# Designing a minibinder for Shewanella RecX

The target is the regulatory protein RecX from Shewanella, possibly one domain of it.

Target sequence: MDVAVALLARRDYGREQLKSRLLGKGFESSEVEQTLDSLEAKGFIDDQRFAAALLRSHIAKAHGPGKVRQALMQKGLNKQCIEQVLDASDCDWFALARTRALKKFGDSPADDMKEKARRIRHLMGQGFSYDQVAYALEYDPYD

Starting binder sequence: MSEAEKIAKLMEKVMEIVEEGAKEATTEEGKKLEKQAEETFEEIKEIAAKMSSGKVGEEEQKKLMKELKDKAFDLGYLAFYFFKALKKQRAQ

Predicted complex (target, then binder):
């Protein structure tokens, strides 16, 4: 308990992330689970809150939803929790993709198909879906 | 266009970009992801073709739409990891 409280005083954790830290410090598995259950019941850990905070951090960096999903999965969050947090978000992913594109490429249109493909690959690599990328670059996604 | 046809068309565009990027893929990770993306896209086309056949009832249409959306989600994920692998390759 005291070690877990000290860790939480420094930063927020998801349940699985905190579990891994406590097991890595040598605590017994059943003791760790009891501690996590107690902390969760008291509201000191909450995976929805943790995921929402990470989502906001990624949005501030103009990352797309695919990059958010990868980061949350790496933190041990399950797929249902991840999709619930993304669905609850009021983020305009299309606008965020456009913000990213303007910052990276400016207002100038691509001069040829090779540059167009490079821009699409960049934005998709930042986690944006193709329709979000097409919107960001002012392309018809169905053309 | 129907919703199914719109999804299939968007996934076709995704696959075109993956195929163009595959010309630069030199790692086994990148080649595996590209192959998985191709397989997923073939499944998407099959599902969309069934839905367009006019030979499926309303309940089967709902089941196929759910499956189509699941496969489209998978292809988007595979494309994301593929482009990430290309970026990592270029950084080396």
């Amino acid at each position: 308990m005291d070690v877990a409280v000290a860790l939480l005083a420094r930063r927020d954790y998801g349940r699985e992330q905190l579990k891994s830290r406590l097991l890595g410090k040598g605590f017994e598995s059943s003791e760790v689970e009891q501690t996590l259950d107690s902390l969760e019941a008291k509201g000191f850990i909450d995976d929805q809150r943790f995921a929402a905070a990470l989502l906001r951090s990624h949005i501030a960096k103009a990352h797309g939803p695919g990059k958010v999903r990868q980061a949350l999965m790496q933190k041990g969050l399950n797929k249902q929790c991840i999709e619930q947090v993304l669905d609850a978000s009021d983020c305009d992913w299309f606008a965020l993709a456009r913000t990213r594109a303007l910052k990276k490429f400016g207002d100038s249109p691509a001069d040829d198909m090779k540059e167009k493909a490079r821009r699409i690959r960049h934005l998709m690599g930042q986690g944006f879906s193709y329709d979000q990328v097409a919107y960001a670059l002012e392309y018809d996604p169905y053309d | 266009m129907s919703e199914a046809e719109k999804i299939a068309k968007l996934m076709e565009k995704v696959m075109e970009i993956v195929e163009e990027g595959a010309k630069e893929a030199t790692t086994e990770e990148g080649k595996k992801l590209e192959k998985q993306a191709e397989e997923t896209f073939e499944e998407i086309k099959e599902i969309a073709a069934k839905m367009s056949s006019g030979k499926v009832g309303e309940e089967e249409q709902k089941k196929l739409m759910k499956e189509l959306k699941d496969k489209a989600f998978d292809l988007g994920y595979l494309a994301f990891y593929f482009f990430k692998a290309l970026k990592k390759q270029r950084a080396q």

All structures and changes in binding described here come from a computational model assessing predicted interfaces, not from measurements.

## G21→D + F73→Q + Y77→Q

The starting binder is the first template, the best design so far on which each candidate is built. Its G21, in helix 1, grazes target R121, while F73 and Y77, in helix 3, rest against target R69 and M73 respectively.

The result is a large predicted gain, and this candidate becomes the template. D21 forms a salt bridge with R121, Q77 hydrogen-bonds to the backbone of target G66, and Q73 brushes target S129 and Y130. Charge pairing and a backbone hydrogen bond plausibly both help, but no replacement can be credited separately.

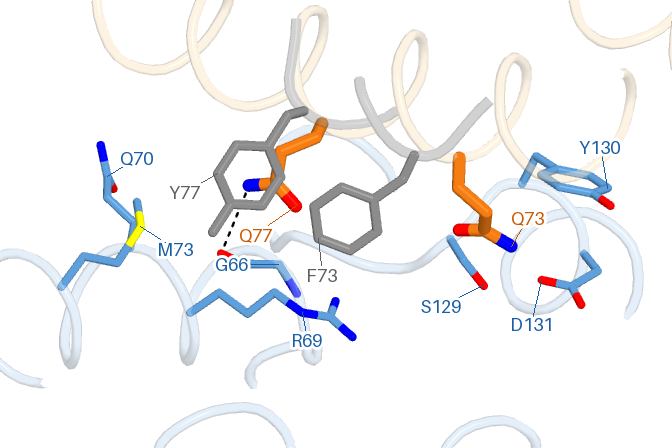
F73→Q + Y77→Q near target G66, R69, M73 and Y130, with old side chains in gray, new ones in orange and target residues in blue. Each close-up shows one of several predicted models, with close polar atoms joined by dashes; the discussion ignores those that don't recur across predictions.

## F80→D

Binder F80, in helix 3, lies across target G66, K67, Q70 and the G125–G127 stretch.

The candidate comes out far behind in the prediction. D80 reaches only G125, the binder shifts, and helix 1 loses several contacts while making others. Glycines leave the target backbone exposed, and a broad nonpolar side chain probably covers it much better than a short, charged one that is costly to bury.

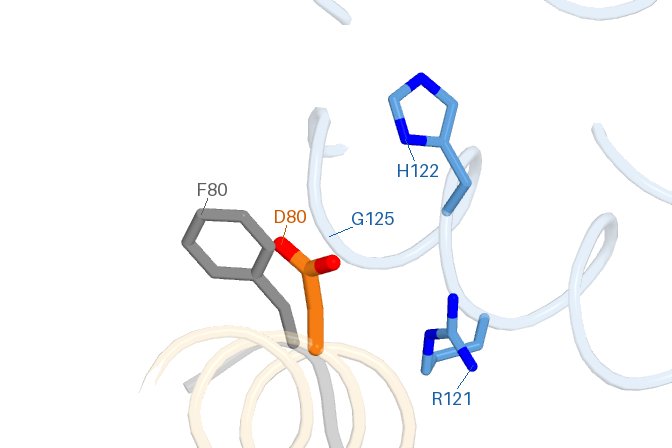
F80→D beside target R121, H122 and G125, with the old binder superposed on the new pose.

## Q73→L

The template's Q73 only skims target S129 and Y130.

Predicted binding is essentially unchanged, so Q73 stays. L73 packs against Y130, while binder D21 loses its packing against target R121. A nonpolar contact here seems to bring no net benefit.

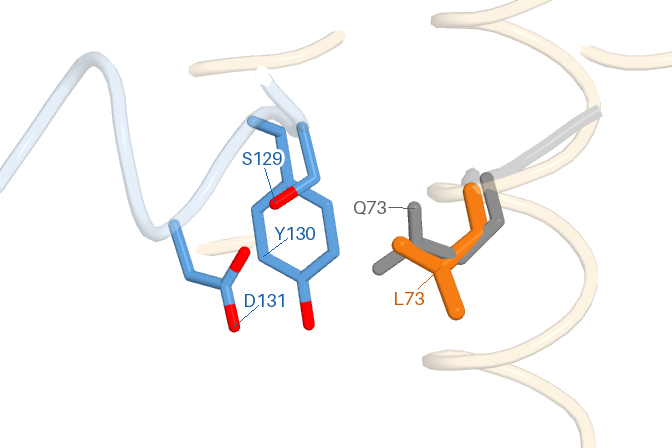
Q73→L next to target S129, Y130 and D131.

## D21→E + Q73→M + Q77→R

Binder D21 pairs with target R121, Q73 sits lightly by target S129 and Y130, and Q77 bonds to the target's G66 backbone.

A large predicted loss follows, and the template stands. E21 keeps the salt bridge and M73 meets target R69 and E83, but R77 finds no steady partner. Losing the backbone hydrogen bond is a plausible cause, though the replacements are not tested apart.

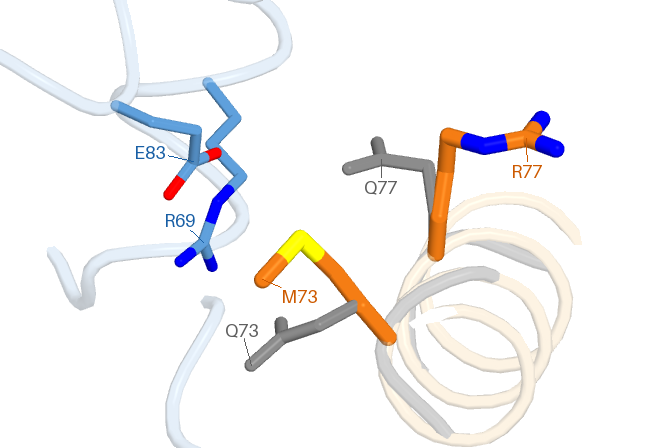
Q73→M + Q77→R with target R69 and E83, the old binder overlaid on the new pose.

## I17→V

In helix 1, binder I17 nestles against target A117, I120 and R121.

This replacement falls far behind in the prediction and is dropped. V17 still touches A117 and I120 but no longer R121. Valine is one carbon shorter and may fill the space less snugly, although the contact change is small for so large an effect.

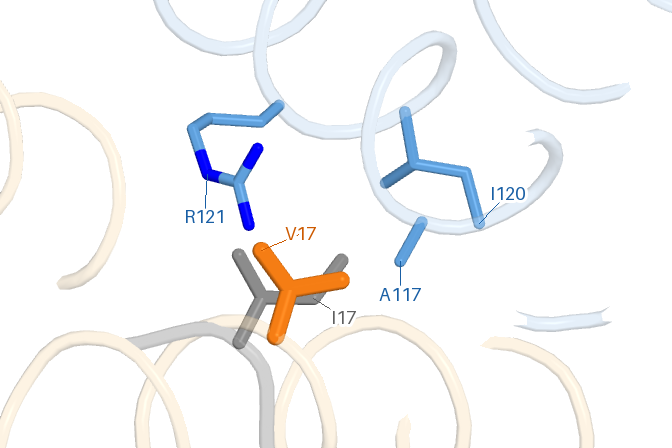
I17→V against target A117, I120 and R121.

## M1→R + L10→V + F80→I

Binder M1, at the N-terminus, touches target Y142. L10, in helix 1, meets target Y130 and Y139, and F80 covers the patch around target G66 and G125.

The predicted loss is large, leaving the template as it is. R1 has no steady contact, V10 touches Y130 and Y142, and I80 retains only target G66 and G127. Binder K84 also comes away from target Q70. Poorer coverage by the branched isoleucine would fit the F80→D result, but the other replacements may contribute.

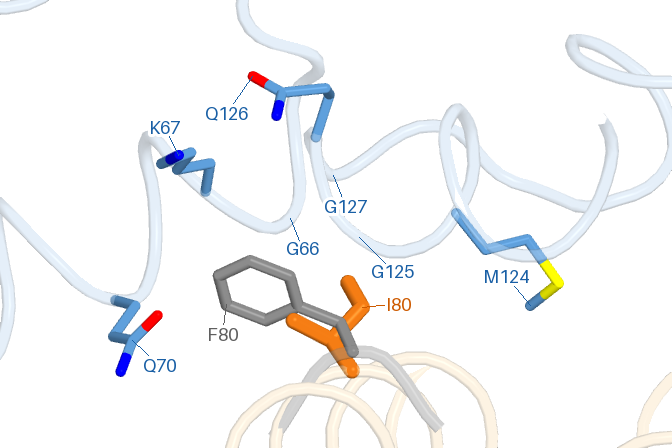
F80→I among target G66, K67, Q70 and M124–G127.

## A72→L + Q73→M + F80→T

All of these lie in binder helix 3: A72 against target Y130, Q73 just reaching target S129 and Y130, and F80 on the glycine-rich patch.

The candidate ends up far behind in the prediction and is set aside. The model cannot place it reliably, so no new contacts can be read. Threonine may be too small for the patch, or leucine may crowd Y130.

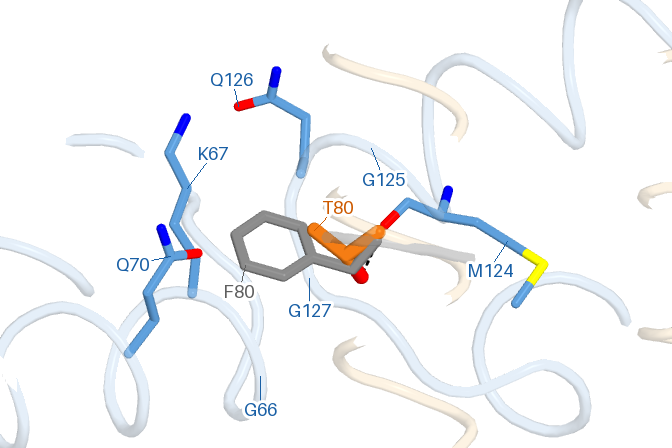
F80→T with target G66, K67, Q70 and M124–G127.

## I17→V + F83→H

Binder I17 contacts target A117, I120 and R121, and F83, in helix 3, leans on target R121 and M124.

Together the replacements give a predicted loss, and neither is kept. The binder shifts: V17 trades I120 for target R118, H83 loses M124, and Q77 gives up its bond to target G66. Since I17→V is already unfavorable alone, this says little against histidine itself.

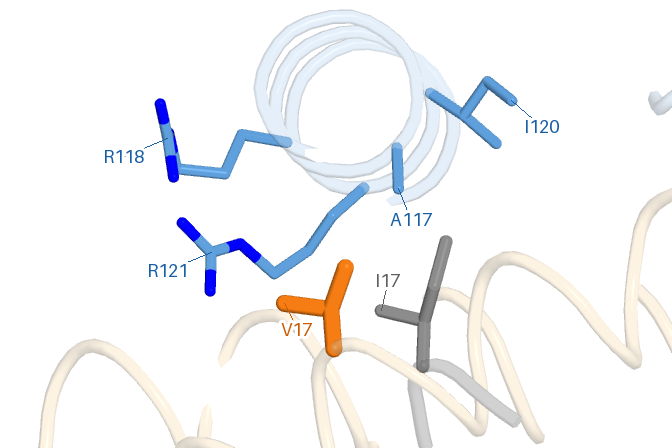
I17→V near target A117, R118, I120 and R121.

## L10→K + V18→L

Binder L10 packs against target Y130 and Y139. V18, also in helix 1, has no steady contact with the target.

This pair comes out ahead in the prediction and enters the template. K10 runs along target Y130, P141 and Y142 and forms a salt bridge with target D131. Lysine likely suits this spot because its carbon chain packs on rings while its tip meets an acid. L18 stays off the interface, but an effect through the binder's own packing cannot be excluded.

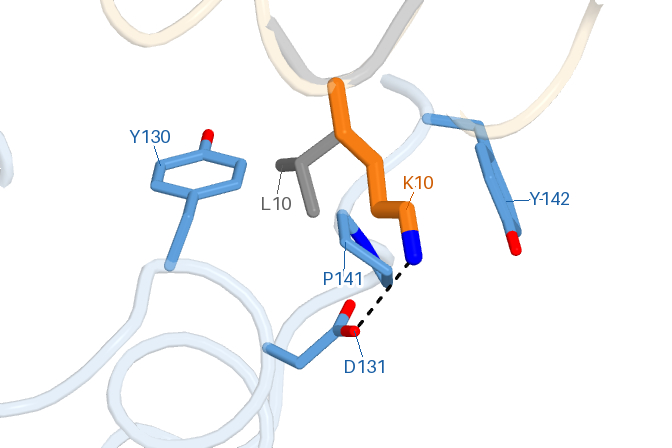
L10→K with target Y130, D131, P141 and Y142, the old binder superposed on the new pose.

## K6→G + Q73→D + F80→W

Binder K6, in helix 1, rests on target Y142. In the current template Q73 hydrogen-bonds to target R69 and E83, and F80 still spans the glycine-rich patch.

The model predicts a large loss, and the candidate is discarded. With no trustworthy pose, contacts cannot explain why. Tryptophan could be too bulky for the patch, and glycine both removes a side chain and tends to weaken a helix.

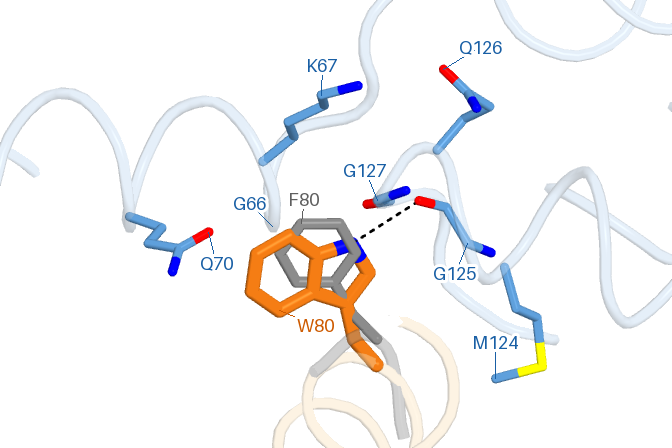
F80→W with target G66, K67, Q70 and M124–G127.

## G76→D

Binder G76 lies in helix 3 and makes no lasting contact with the target.

The replacement brings a predicted gain and is carried forward. D76 packs against target S129 and hydrogen-bonds to the backbone of Y130. A short side chain that accepts a hydrogen bond appears to satisfy a backbone group that glycine cannot reach. Removing glycine may also steady the helix.

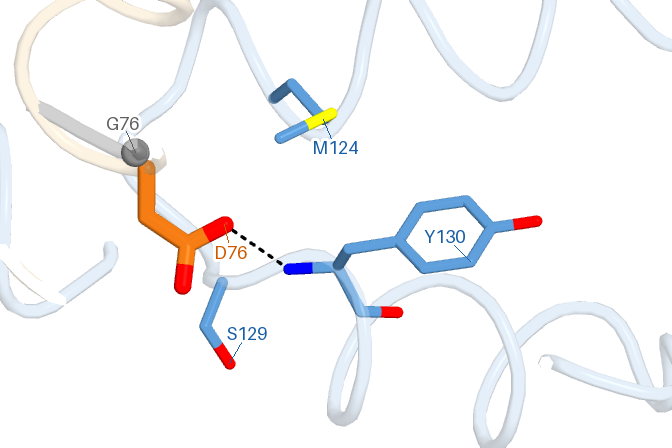
G76→D beside target M124, S129 and Y130.

## Q73→M + F80→R + Y81→H

Binder Q73 hydrogen-bonds to target R69, F80 occupies its patch, and the neighboring Y81 packs against target Q70.

In the prediction this candidate comes out behind, so the template holds. R80 bonds to Q70 and the target's G125 backbone but leaves G66 and G127 uncovered. M73 touches R69 without a hydrogen bond, H81 hardly reaches Q70, and binder K84 loses its bond to Q70. The new polar contacts apparently do not repay these combined losses.

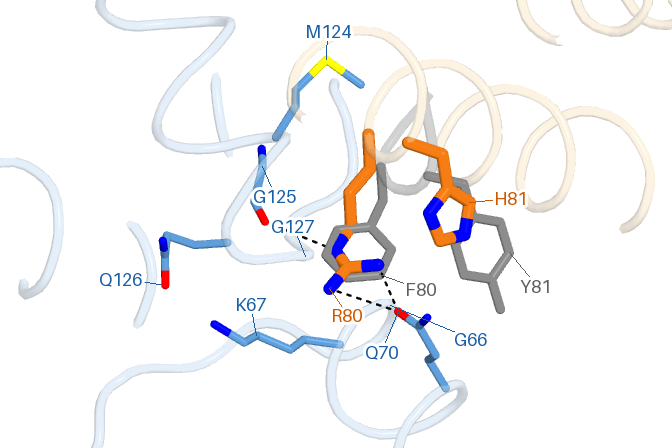
F80→R + Y81→H around target G66, K67, Q70 and M124–G127.

## Q73→G + D76→N + R90→A

In helix 3, Q73 bonds to target R69, D76 bonds to the target's Y130 backbone, and R90 sits near the like charge of target R121.

There is no appreciable predicted change, and the template is retained. N76 preserves the aspartate's contacts, while G73 and A90 have no steady ones. Unless the effects cancel, this suggests that position 73 is dispensable and that the hydrogen bond at 76 matters more than the charge.

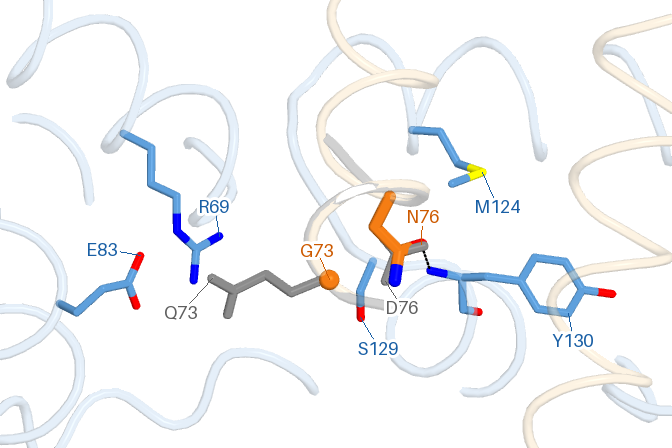
D76→N + Q73→G with target R69, E83, M124, S129 and Y130.

## I17→F + A79→V

Binder I17 now packs against target I120, and A79, in helix 3, just grazes target M124.

The outcome is a predicted loss, and neither replacement is adopted. F17 touches target A117, I120 and Y130, and V79 packs against M124. The added contacts do not explain the loss. Extra bulk at either position may strain a close fit.

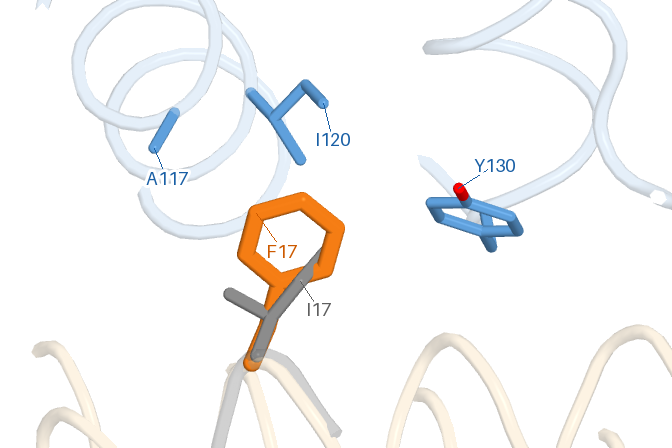
I17→F by target A117, I120 and Y130.

## K13→R + F80→M

Binder K13, in helix 1, contacts target Y130 and D143, while F80 extends from target G66, K67 and Q70 to G125–G127.

The candidate draws level in the prediction and does not displace the template. R13 keeps the lysine's contacts and adds a hydrogen bond to the D143 backbone. M80 covers nearly the same patch as phenylalanine and also reaches target M124. This suggests that nonpolar coverage matters more than aromaticity, though R13 could be masking a cost.

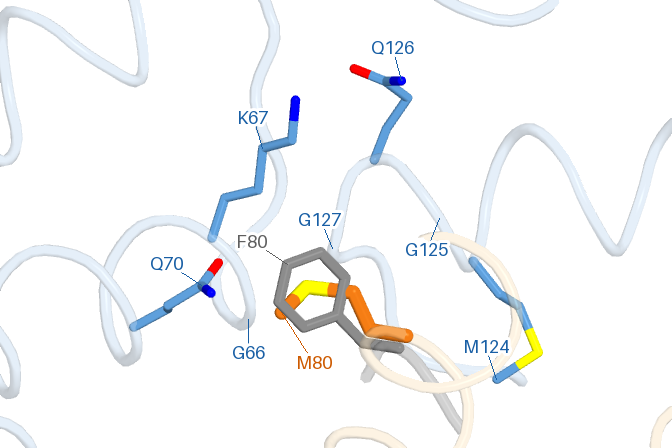
F80→M across target G66, K67, Q70 and M124–G127.

## E20→D + Y81→L

Binder E20, in helix 1, has no steady target partner, and Y81 rests on target Q70.

Neither a gain nor a loss is predicted, so both original residues stay. D20 remains out of contact and L81 still packs against Q70. That contact seems not to need tyrosine's ring or hydroxyl.

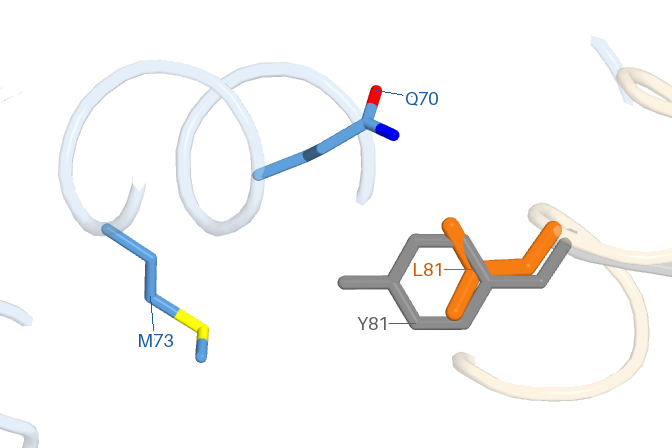
Y81→L next to target Q70 and M73.

## D76→I

Binder D76 touches target S129 and bonds to the Y130 backbone.

Isoleucine comes out behind in the prediction, and aspartate stays. I76 packs against target M124 and S129, but its side chain cannot form a hydrogen bond. Aspartate and asparagine make that bond and fare well, whereas glycine and isoleucine do not, so the bond is probably what counts.

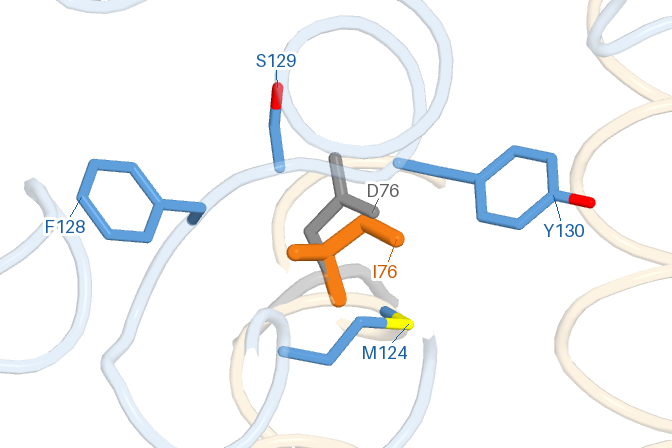
D76→I among target M124, F128, S129 and Y130.

## Q73→K + Q77→D + F83→D

Binder Q73 bonds to target R69, Q77 bonds to the target's G66 backbone and packs against R69, and F83 lies on target R121 and M124.

These replacements yield a predicted loss and are not kept. K73 pairs with target E83 but sits near the positive R69. D77 trades the backbone bond for a salt bridge with R69, and D83 touches only target G125. The new salt bridges seem not to offset the lost bond, lost packing and possible repulsion.

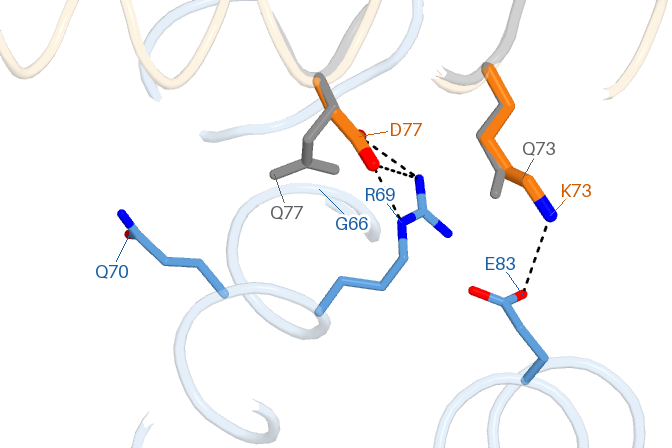
Q73→K + Q77→D with target G66, R69, Q70 and E83.

## The resulting design

The best design overall carries L10→K + V18→L + G21→D + F73→Q + G76→D + Y77→Q. It comes out far ahead of the starting binder in the prediction, and its interface is modelled with confidence.

Final binder sequence: MSEAEKIAKKMEKVMEILEEDAKEATTEEGKKLEKQAEETFEEIKEIAAKMSSGKVGEEEQKKLMKELKDKAQDLDQLAFYFFKALKKQRAQ

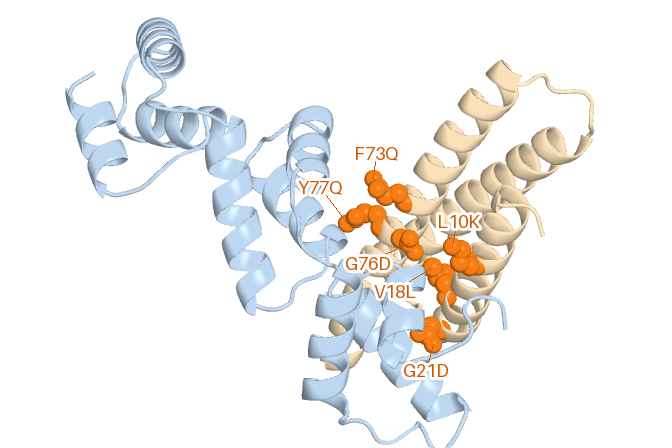
The whole final complex, with the target in pale blue, the binder in pale orange and side chains that differ from the start as orange spheres.

## What the predictions favor against RecX

Binder helices 1 and 3 carry the interface. The predictions favor phenylalanine, or perhaps methionine, at binder position 80 to cover the patch around target G66 and G125–G127. They favor isoleucine at 17 against target I120, and aspartate or asparagine at 76 to bond with the target's Y130 backbone.

Evidence from combined replacements also supports K10 by target D131, D21 by target R121, Q77 on the target's G66 backbone and F83 on target R121 and M124. Binder positions 73 and 81 look more tolerant.

The predictions argue against shortening position 17, putting a short charged residue at 80, or exchanging the hydrogen bond at 76 for nonpolar packing. Branched, very bulky or basic residues at 80, and extra bulk at 17, are also suspect, though each appears only alongside other replacements.